# Mutating a helical minibinder against translation initiation factor 1A

The target is translation initiation factor 1A, a small protein that helps the ribosome begin protein synthesis. The site combines β-strands and their connecting loops with a short helix and loop near the C-terminus, placing hydrophobic side chains among acidic ones.

Target sequence: MDNDNDENTIRVITPNKKSGEIYGIVEKMSGASRLIVMCEDGVTRNCRIPGKMKKRMWIREGDLVIVKPWEFQDEKGDIIYRYTKTQAAYLSRNHMLPEIIDVFNEKQ

Starting binder, 69 residues: GEPPLTPEEREANRAWLRETAERLRDPRLFAREVRRRLRRTGDPKPRKIQILAIRVWFEMERERREAAQ

The two are predicted to dock like this:
């Protein structure tokens, strides 16, 4: 059985903690190219959506995302990645999500 | 989708969500109780309120952490 092969075909990135990336759950849209995101550290941030992500993705309330907070304006951040529901379920099933995120991720 | 919560709706729902989160102190029980209440009352904006519940919980956890410093 090729369990390693299956794991290698699943491309589920996680936040780069060294660069300050964290999980968040989308609360709502905030104007053009902006999202309000409830982040795992308890801070709600106004986040930029990259242009190519906006054109090719549909980000919705309740989606699990990766946020990179801005260094000198901690209430703001950049959206790094948006997970599909399948990817979020994989992370939850494999105990890769912080409890505060995992509790609210399952039902969105 | 559902329309946004008005400021009045947001404030009213925020009040009972905070009371519920303080009473239950367990995020899984909180999430379950919020869903149960929304089903029982038949609220027209259940998804918007479920999202607000997440925000309320996150804010209260941050407040608790800061108070413990």

Every structure and outcome here reflects a prediction about the interface, and none comes from an experiment.

At the start, the binder's third helix lies across target Ile25, Met38, Ile100 and Phe104, while its second helix covers target Val103 and Phe104. Salt bridges reach target Glu27, Glu61 and Asp102. Mutations always refer to the binder, and each trial is built on and compared with the best design so far.

## Trial 1: F58S

F58S is predicted to impair binding. In the third helix, Phe58 rests against target Met38, Cys39, Ile100, Ile101 and Phe104. Serine instead hydrogen-bonds to target Glu27 and Thr44, and the binder docks differently. These polar contacts probably cannot repay the loss of a ring buried among hydrophobic groups.

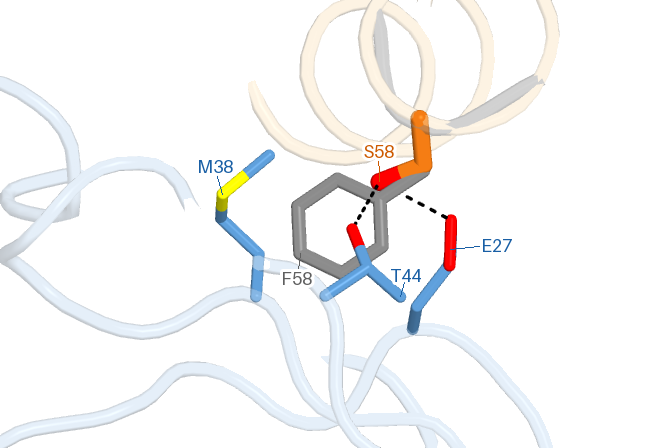
F58S near target Glu27, Met38 and Thr44, with the old binder laid onto the new pose, the old side chain gray, the new one orange and target residues blue. In every panel, a dashed line is a polar contact in that particular model; the description keeps to bonds found in a majority of the models.

## Trial 2: R10H + F30S + A31Y

With R10H + F30S + A31Y, computed binding goes down sharply. The first helix loses its salt bridge from Arg10 to target Glu27. In the second helix, Phe30 and Ala31 both lay against target Phe104; now Ser30 has no steady partner and Tyr31 meets target Val103. The pose shifts, and the damage cannot be assigned to any single mutation.

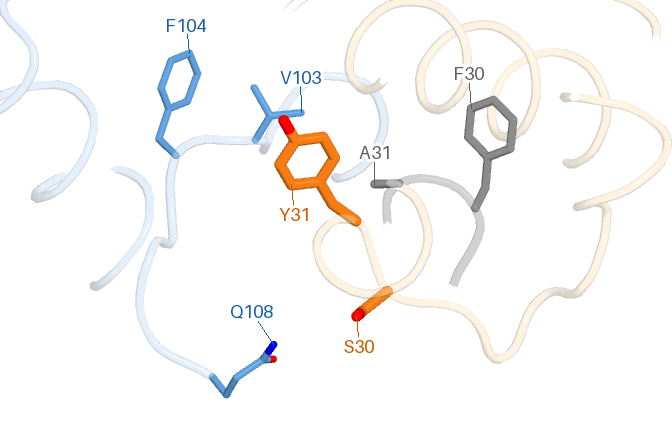
A31Y and F30S with target Val103, Phe104 and Gln108.

## Trial 3: W57F

W57F is superior by the score. Trp57, in the third helix, touches target Ile100 and Phe104, whereas phenylalanine keeps only Ile100. The binder shifts, bringing its Pro27 and Phe30 onto target Ile100 and its Ala31 onto target Glu99, while giving up the salt bridges from Arg10 and Arg28. The smaller ring may let both helices close around that isoleucine. W57F is carried forward.

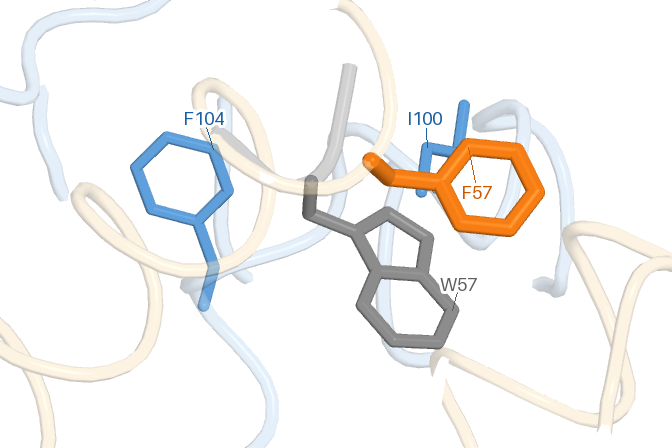
W57F with target Ile100 and Phe104.

## Trial 4: R47Y

Computed binding goes down with R47Y. Arg47, in the third helix, lies against target Gly62 and hydrogen-bonds to its backbone, although it sits near the like charge of target Lys85. Tyrosine keeps touching Gly62 and hydrogen-bonds to target Glu61, but binder Ile51 loses Glu61 and binder Ile54 loses target Ile25. A rigid ring may suit this loop less well than a flexible, positive chain.

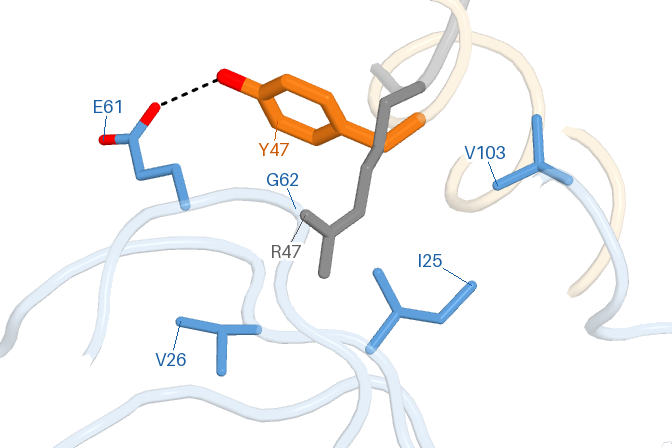
R47Y near target Ile25, Glu61, Gly62 and Val103, with the old binder laid onto the new pose.

## Trial 5: A31E

A31E is predicted to impair binding severely. Ala31 sits directly against target Glu99, so glutamate would plausibly bring both crowding and charge repulsion. The prediction settles on no reliable arrangement for this variant, leaving its contacts unknown.

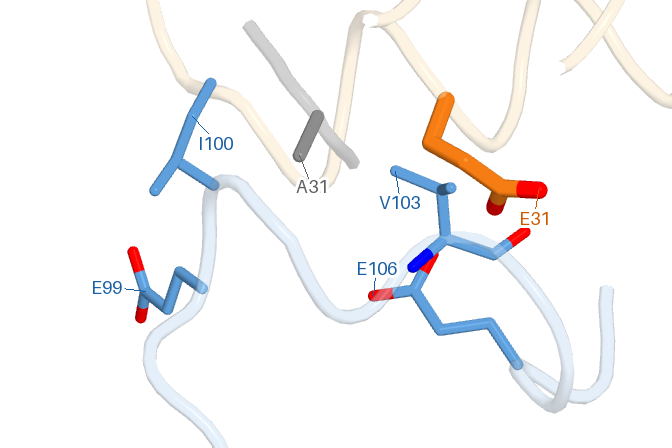
A31E with target Glu99, Ile100, Val103 and Glu106.

## Trial 6: A31M + R39L + K48N

The combination A31M + R39L + K48N is inferior by the score. Position 31 moves from target Glu99 to Ile100, which binder Phe30 no longer touches. Leu39 drops arginine's glancing contact with the target's tail, and Asn48 forfeits lysine's salt bridge to target Glu61. Crowding and lost charge pairing are both plausible causes.

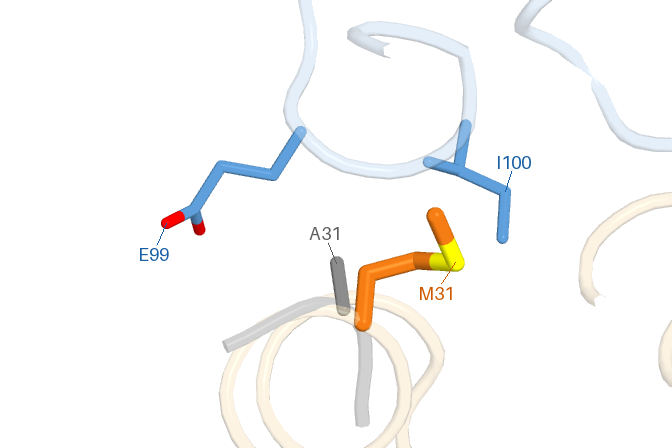
A31M with target Glu99 and Ile100.

## Trial 7: I51V

Under I51V, computed binding goes down. Ile51, in the third helix, packs against target Glu61 and Gly62, while the shorter valine meets target Val103 instead. Binder Phe58 also slips from target Met38 and Cys39 toward Ile100. Isoleucine's extra carbon seems to help seat the whole helix.

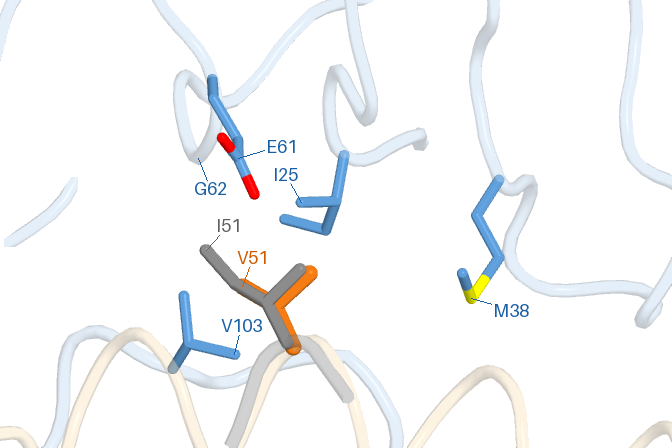
I51V with target Ile25, Met38, Glu61, Gly62 and Val103.

## Trial 8: R47K

R47K is predicted to improve binding. Lysine gives up arginine's hydrogen bond to the backbone of target Gly62, but still rests on that residue and adds target Val103. The close approach to target Lys85 disappears. Lysine may supply useful nonpolar length while placing its charge more comfortably. R47K joins W57F in the best design so far.

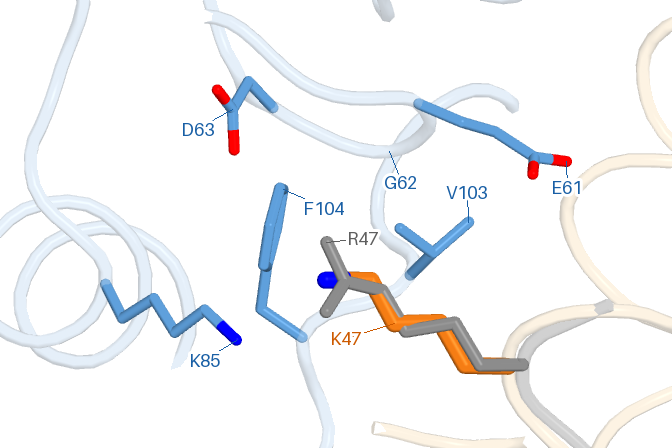
R47K with target Glu61, Gly62, Lys85 and Val103.

## Trial 9: E66R

E66R leaves computed binding about the same. Neither side chain finds a steady target partner from the far end of the third helix, which probably explains why reversing the charge matters so little. Glu66 stays.

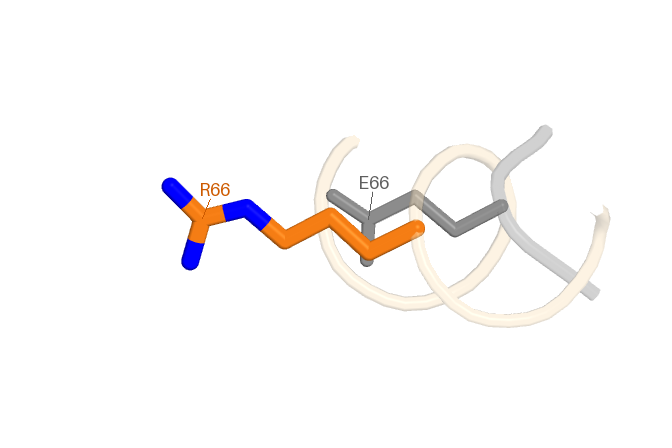
E66R, with no target residue close enough to draw.

## Trial 10: I49V

By the score, I49V is roughly level with the best design so far. Position 49 belongs to the third helix, but neither isoleucine nor valine engages the target, so removing a carbon appears to cost nothing. Ile49 is retained.

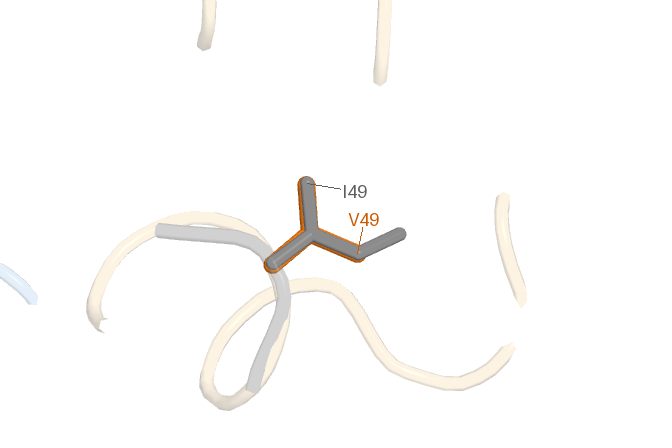
I49V, with no target residue near enough to show.

## Trial 11: E61Q

Predicted binding hardly changes with E61Q. The binder's own Glu61 has no stable target contact in the current pose, and glutamine only grazes target Gly42. Its charge seems unimportant, and the mutation is not adopted.

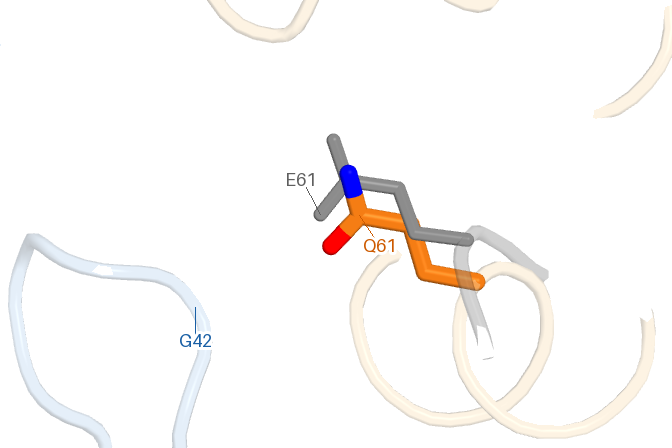
E61Q with target Gly42.

## Trial 12: F58W

F58W is inferior by the score. Phe58 now lies on target Met38, Cys39 and Gly42. Tryptophan keeps Gly42 and reaches target Ile100, but leaves Met38 and Cys39. Together with the serine result, this suggests a space sized for a six-membered ring.

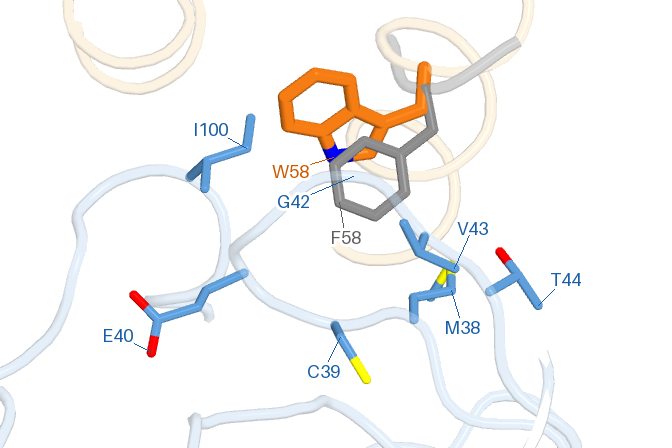
F58W with target Met38, Cys39, Gly42 and Ile100.

## Trial 13: P27T

P27T is predicted to impair binding. Proline and threonine both touch target Ile100 from the second helix. The differences appear farther away: binder Gln50 loses a hydrogen bond to target Asn105, and binder Ile51 moves from target Glu61 and Gly62 to Ile25. Proline's constrained backbone may help position the helices.

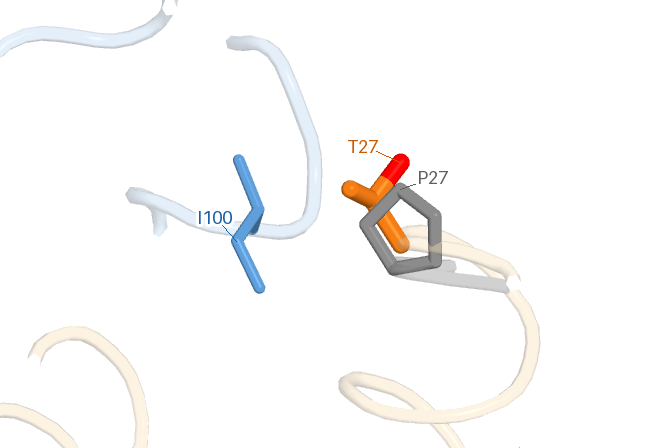
P27T with target Ile100.

## Trial 14: R35Q + I51T + F57N

Computed binding goes down steeply with R35Q + I51T + F57N. In the second helix, Gln35 trades arginine's salt bridge with target Glu99 for a hydrogen bond to the backbone of target Val103. Thr51 leaves target Glu61, Gly62 and Val103 for Glu27. Asn57 still touches target Ile100 and hydrogen-bonds to its backbone, but the pose shifts and binder Pro27 and Phe30 lose that residue. The new hydrogen bonds apparently cannot replace the hydrophobic packing and charge pairing, though the individual effects are unresolved.

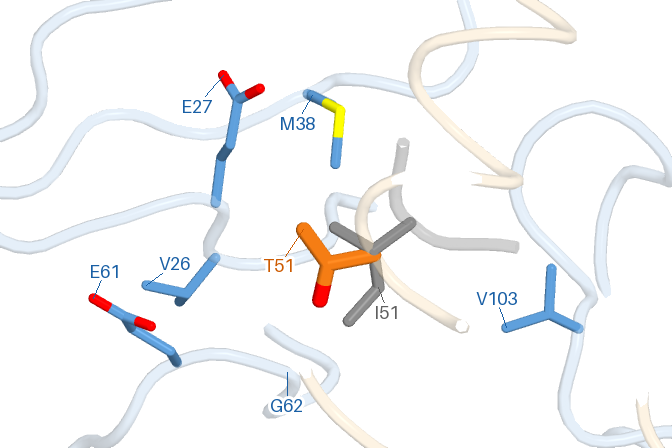
I51T with target Glu27, Met38, Glu61, Gly62 and Val103.

## Trial 15: P27I

P27I is far inferior by the score. Isoleucine contacts target Ile100 as proline does, yet the binder shifts. Its Phe30 loses Ile100, and its Ala31 and Arg32 lose target Glu99. Since polar threonine and hydrophobic isoleucine both fare worse, proline's shape probably matters more than simply touching the target.

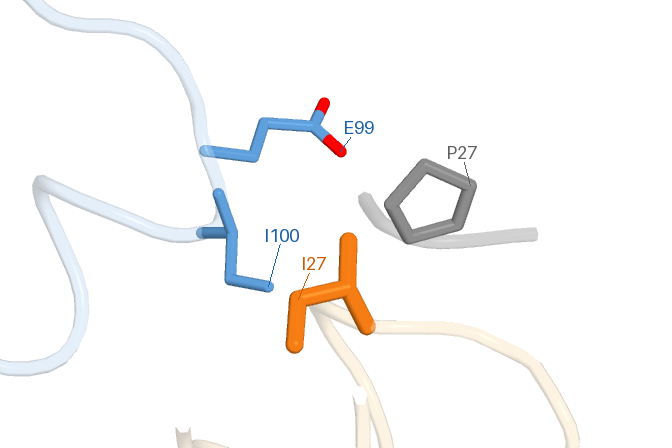
P27I with target Glu99 and Ile100.

## Trial 16: R28A + F58Y + R62A

With R28A + F58Y + R62A, computed binding goes up. Ala28 stays against target Glu99 without arginine's salt bridge, and position 62 has no steady contact before or after. Tyr58 keeps phenylalanine's packing on target Met38 and Gly42, adds Ile100, and hydrogen-bonds to the backbone of target Cys39. A similar ring with an added polar anchor is an attractive explanation, but no variant isolates it. All three mutations are carried forward.

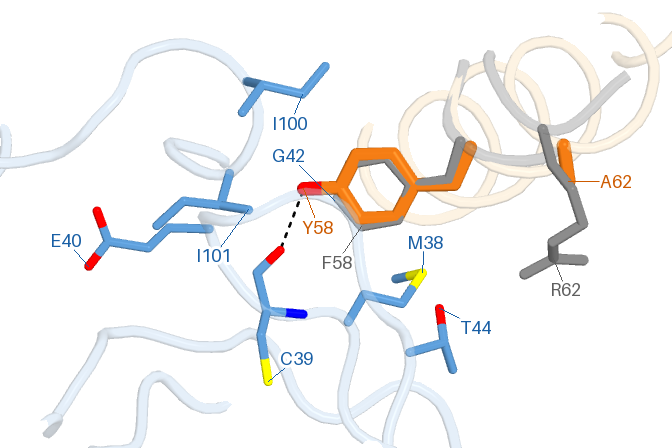
F58Y and R62A with target Met38, Cys39, Gly42 and Ile100.

## Trial 17: T6S + P7E + K47A

T6S + P7E + K47A is predicted to impair binding greatly. Positions 6 and 7, where the first helix begins, stay clear of the target. Ala47 loses lysine's contacts with target Gly62, Val103 and Phe104, and binder Ile51 comes off target Glu61 and Gly62. Shortening residue 47 is the likeliest cause, although the other mutations could affect the fold.

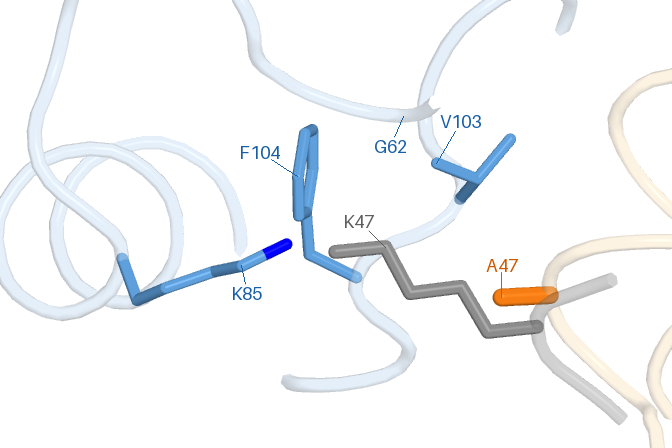
K47A with target Gly62, Lys85, Val103 and Phe104.

## Trial 18: I51V

I51V, now tested alongside Lys47 and Tyr58, is inferior by the score. Valine exchanges isoleucine's contacts with target Glu61, Gly62 and Val103 for Ile25 and Glu27. Binder Tyr58 loses target Met38, and its hydrogen bond moves from the backbone of target Cys39 to that of Glu40. Again, a small deletion seems to displace the helix.

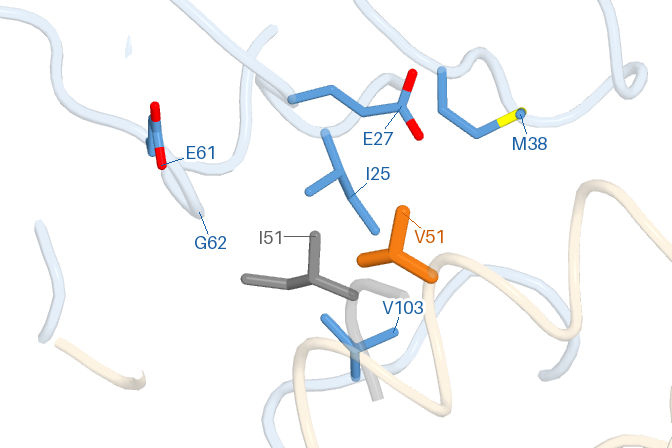
I51V with target Ile25, Glu27, Glu61, Gly62 and Val103.

## Trial 19: R35K

R35K sends computed binding down. Lysine preserves the hydrogen bond to the backbone of target Asp102 but loses arginine's packing on target Asn105. Binder Ile51 and Ile54 also lose partners. Charge alone appears insufficient, and arginine's broad, flat end may help steady the pose.

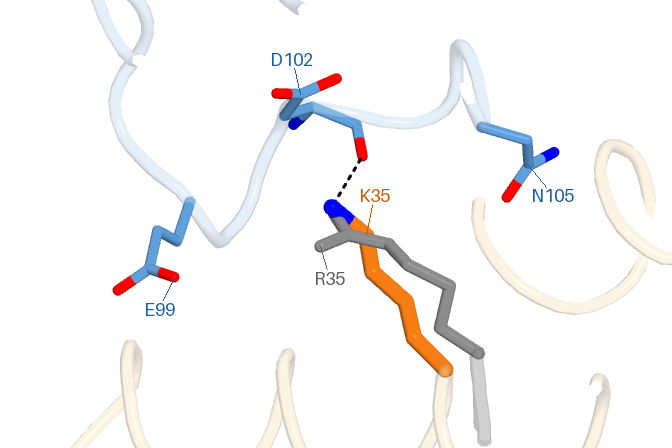
R35K with target Glu99, Asp102 and Asn105.

## What the predictions favor

The best design overall comes from trial 16 and carries R28A + R47K + W57F + F58Y + R62A. It is far superior to the start by the score, and its interface is predicted with confidence.

Final binder: GEPPLTPEEREANRAWLRETAERLRDPALFAREVRRRLRRTGDPKPKKIQILAIRVFYEMEAERREAAQ

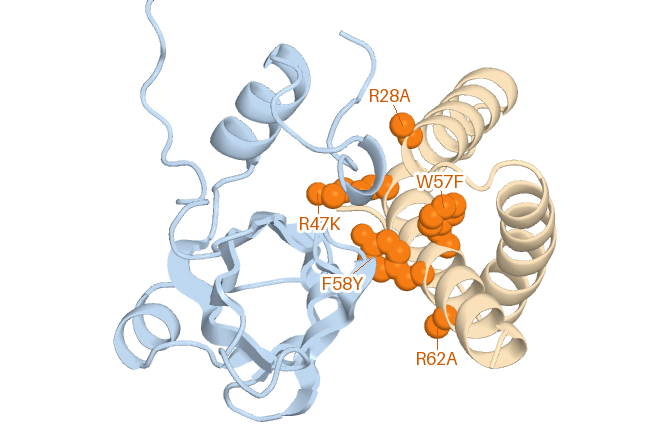
The whole final complex, with the target pale blue, the binder pale orange and side chains that differ from the start as orange spheres.

The predictions favor enclosing target Ile100 with binder Pro27, Phe30, Phe57 and Tyr58. Position 27 does best as proline, and position 57 prefers phenylalanine to tryptophan. Position 58 suits a six-membered aromatic ring over target Met38, with tyrosine also able to reach the backbone of target Cys39.

Along the third helix, the modelled interface wants lysine at 47 and isoleucine at 51 against target Gly62 and Val103. Binder Ile54 covers target Ile25, Met38 and Ile101, though it was never varied. Positive side chains complement the acidic rim: binder Arg32, Lys48 and Arg55 pair with target Glu99, Glu61 and Glu27, respectively. Position 35 favors arginine, while small, neutral alanine suits position 31 beside target Glu99.

The predictions argue against an acid at 31, a tyrosine at 47, a shorter side chain at 51, and either serine or tryptophan at 58. The substitutions tried at 49, 61 and 66 make little difference. Above all, they discourage trading well-fitted hydrophobic packing for new hydrogen bonds.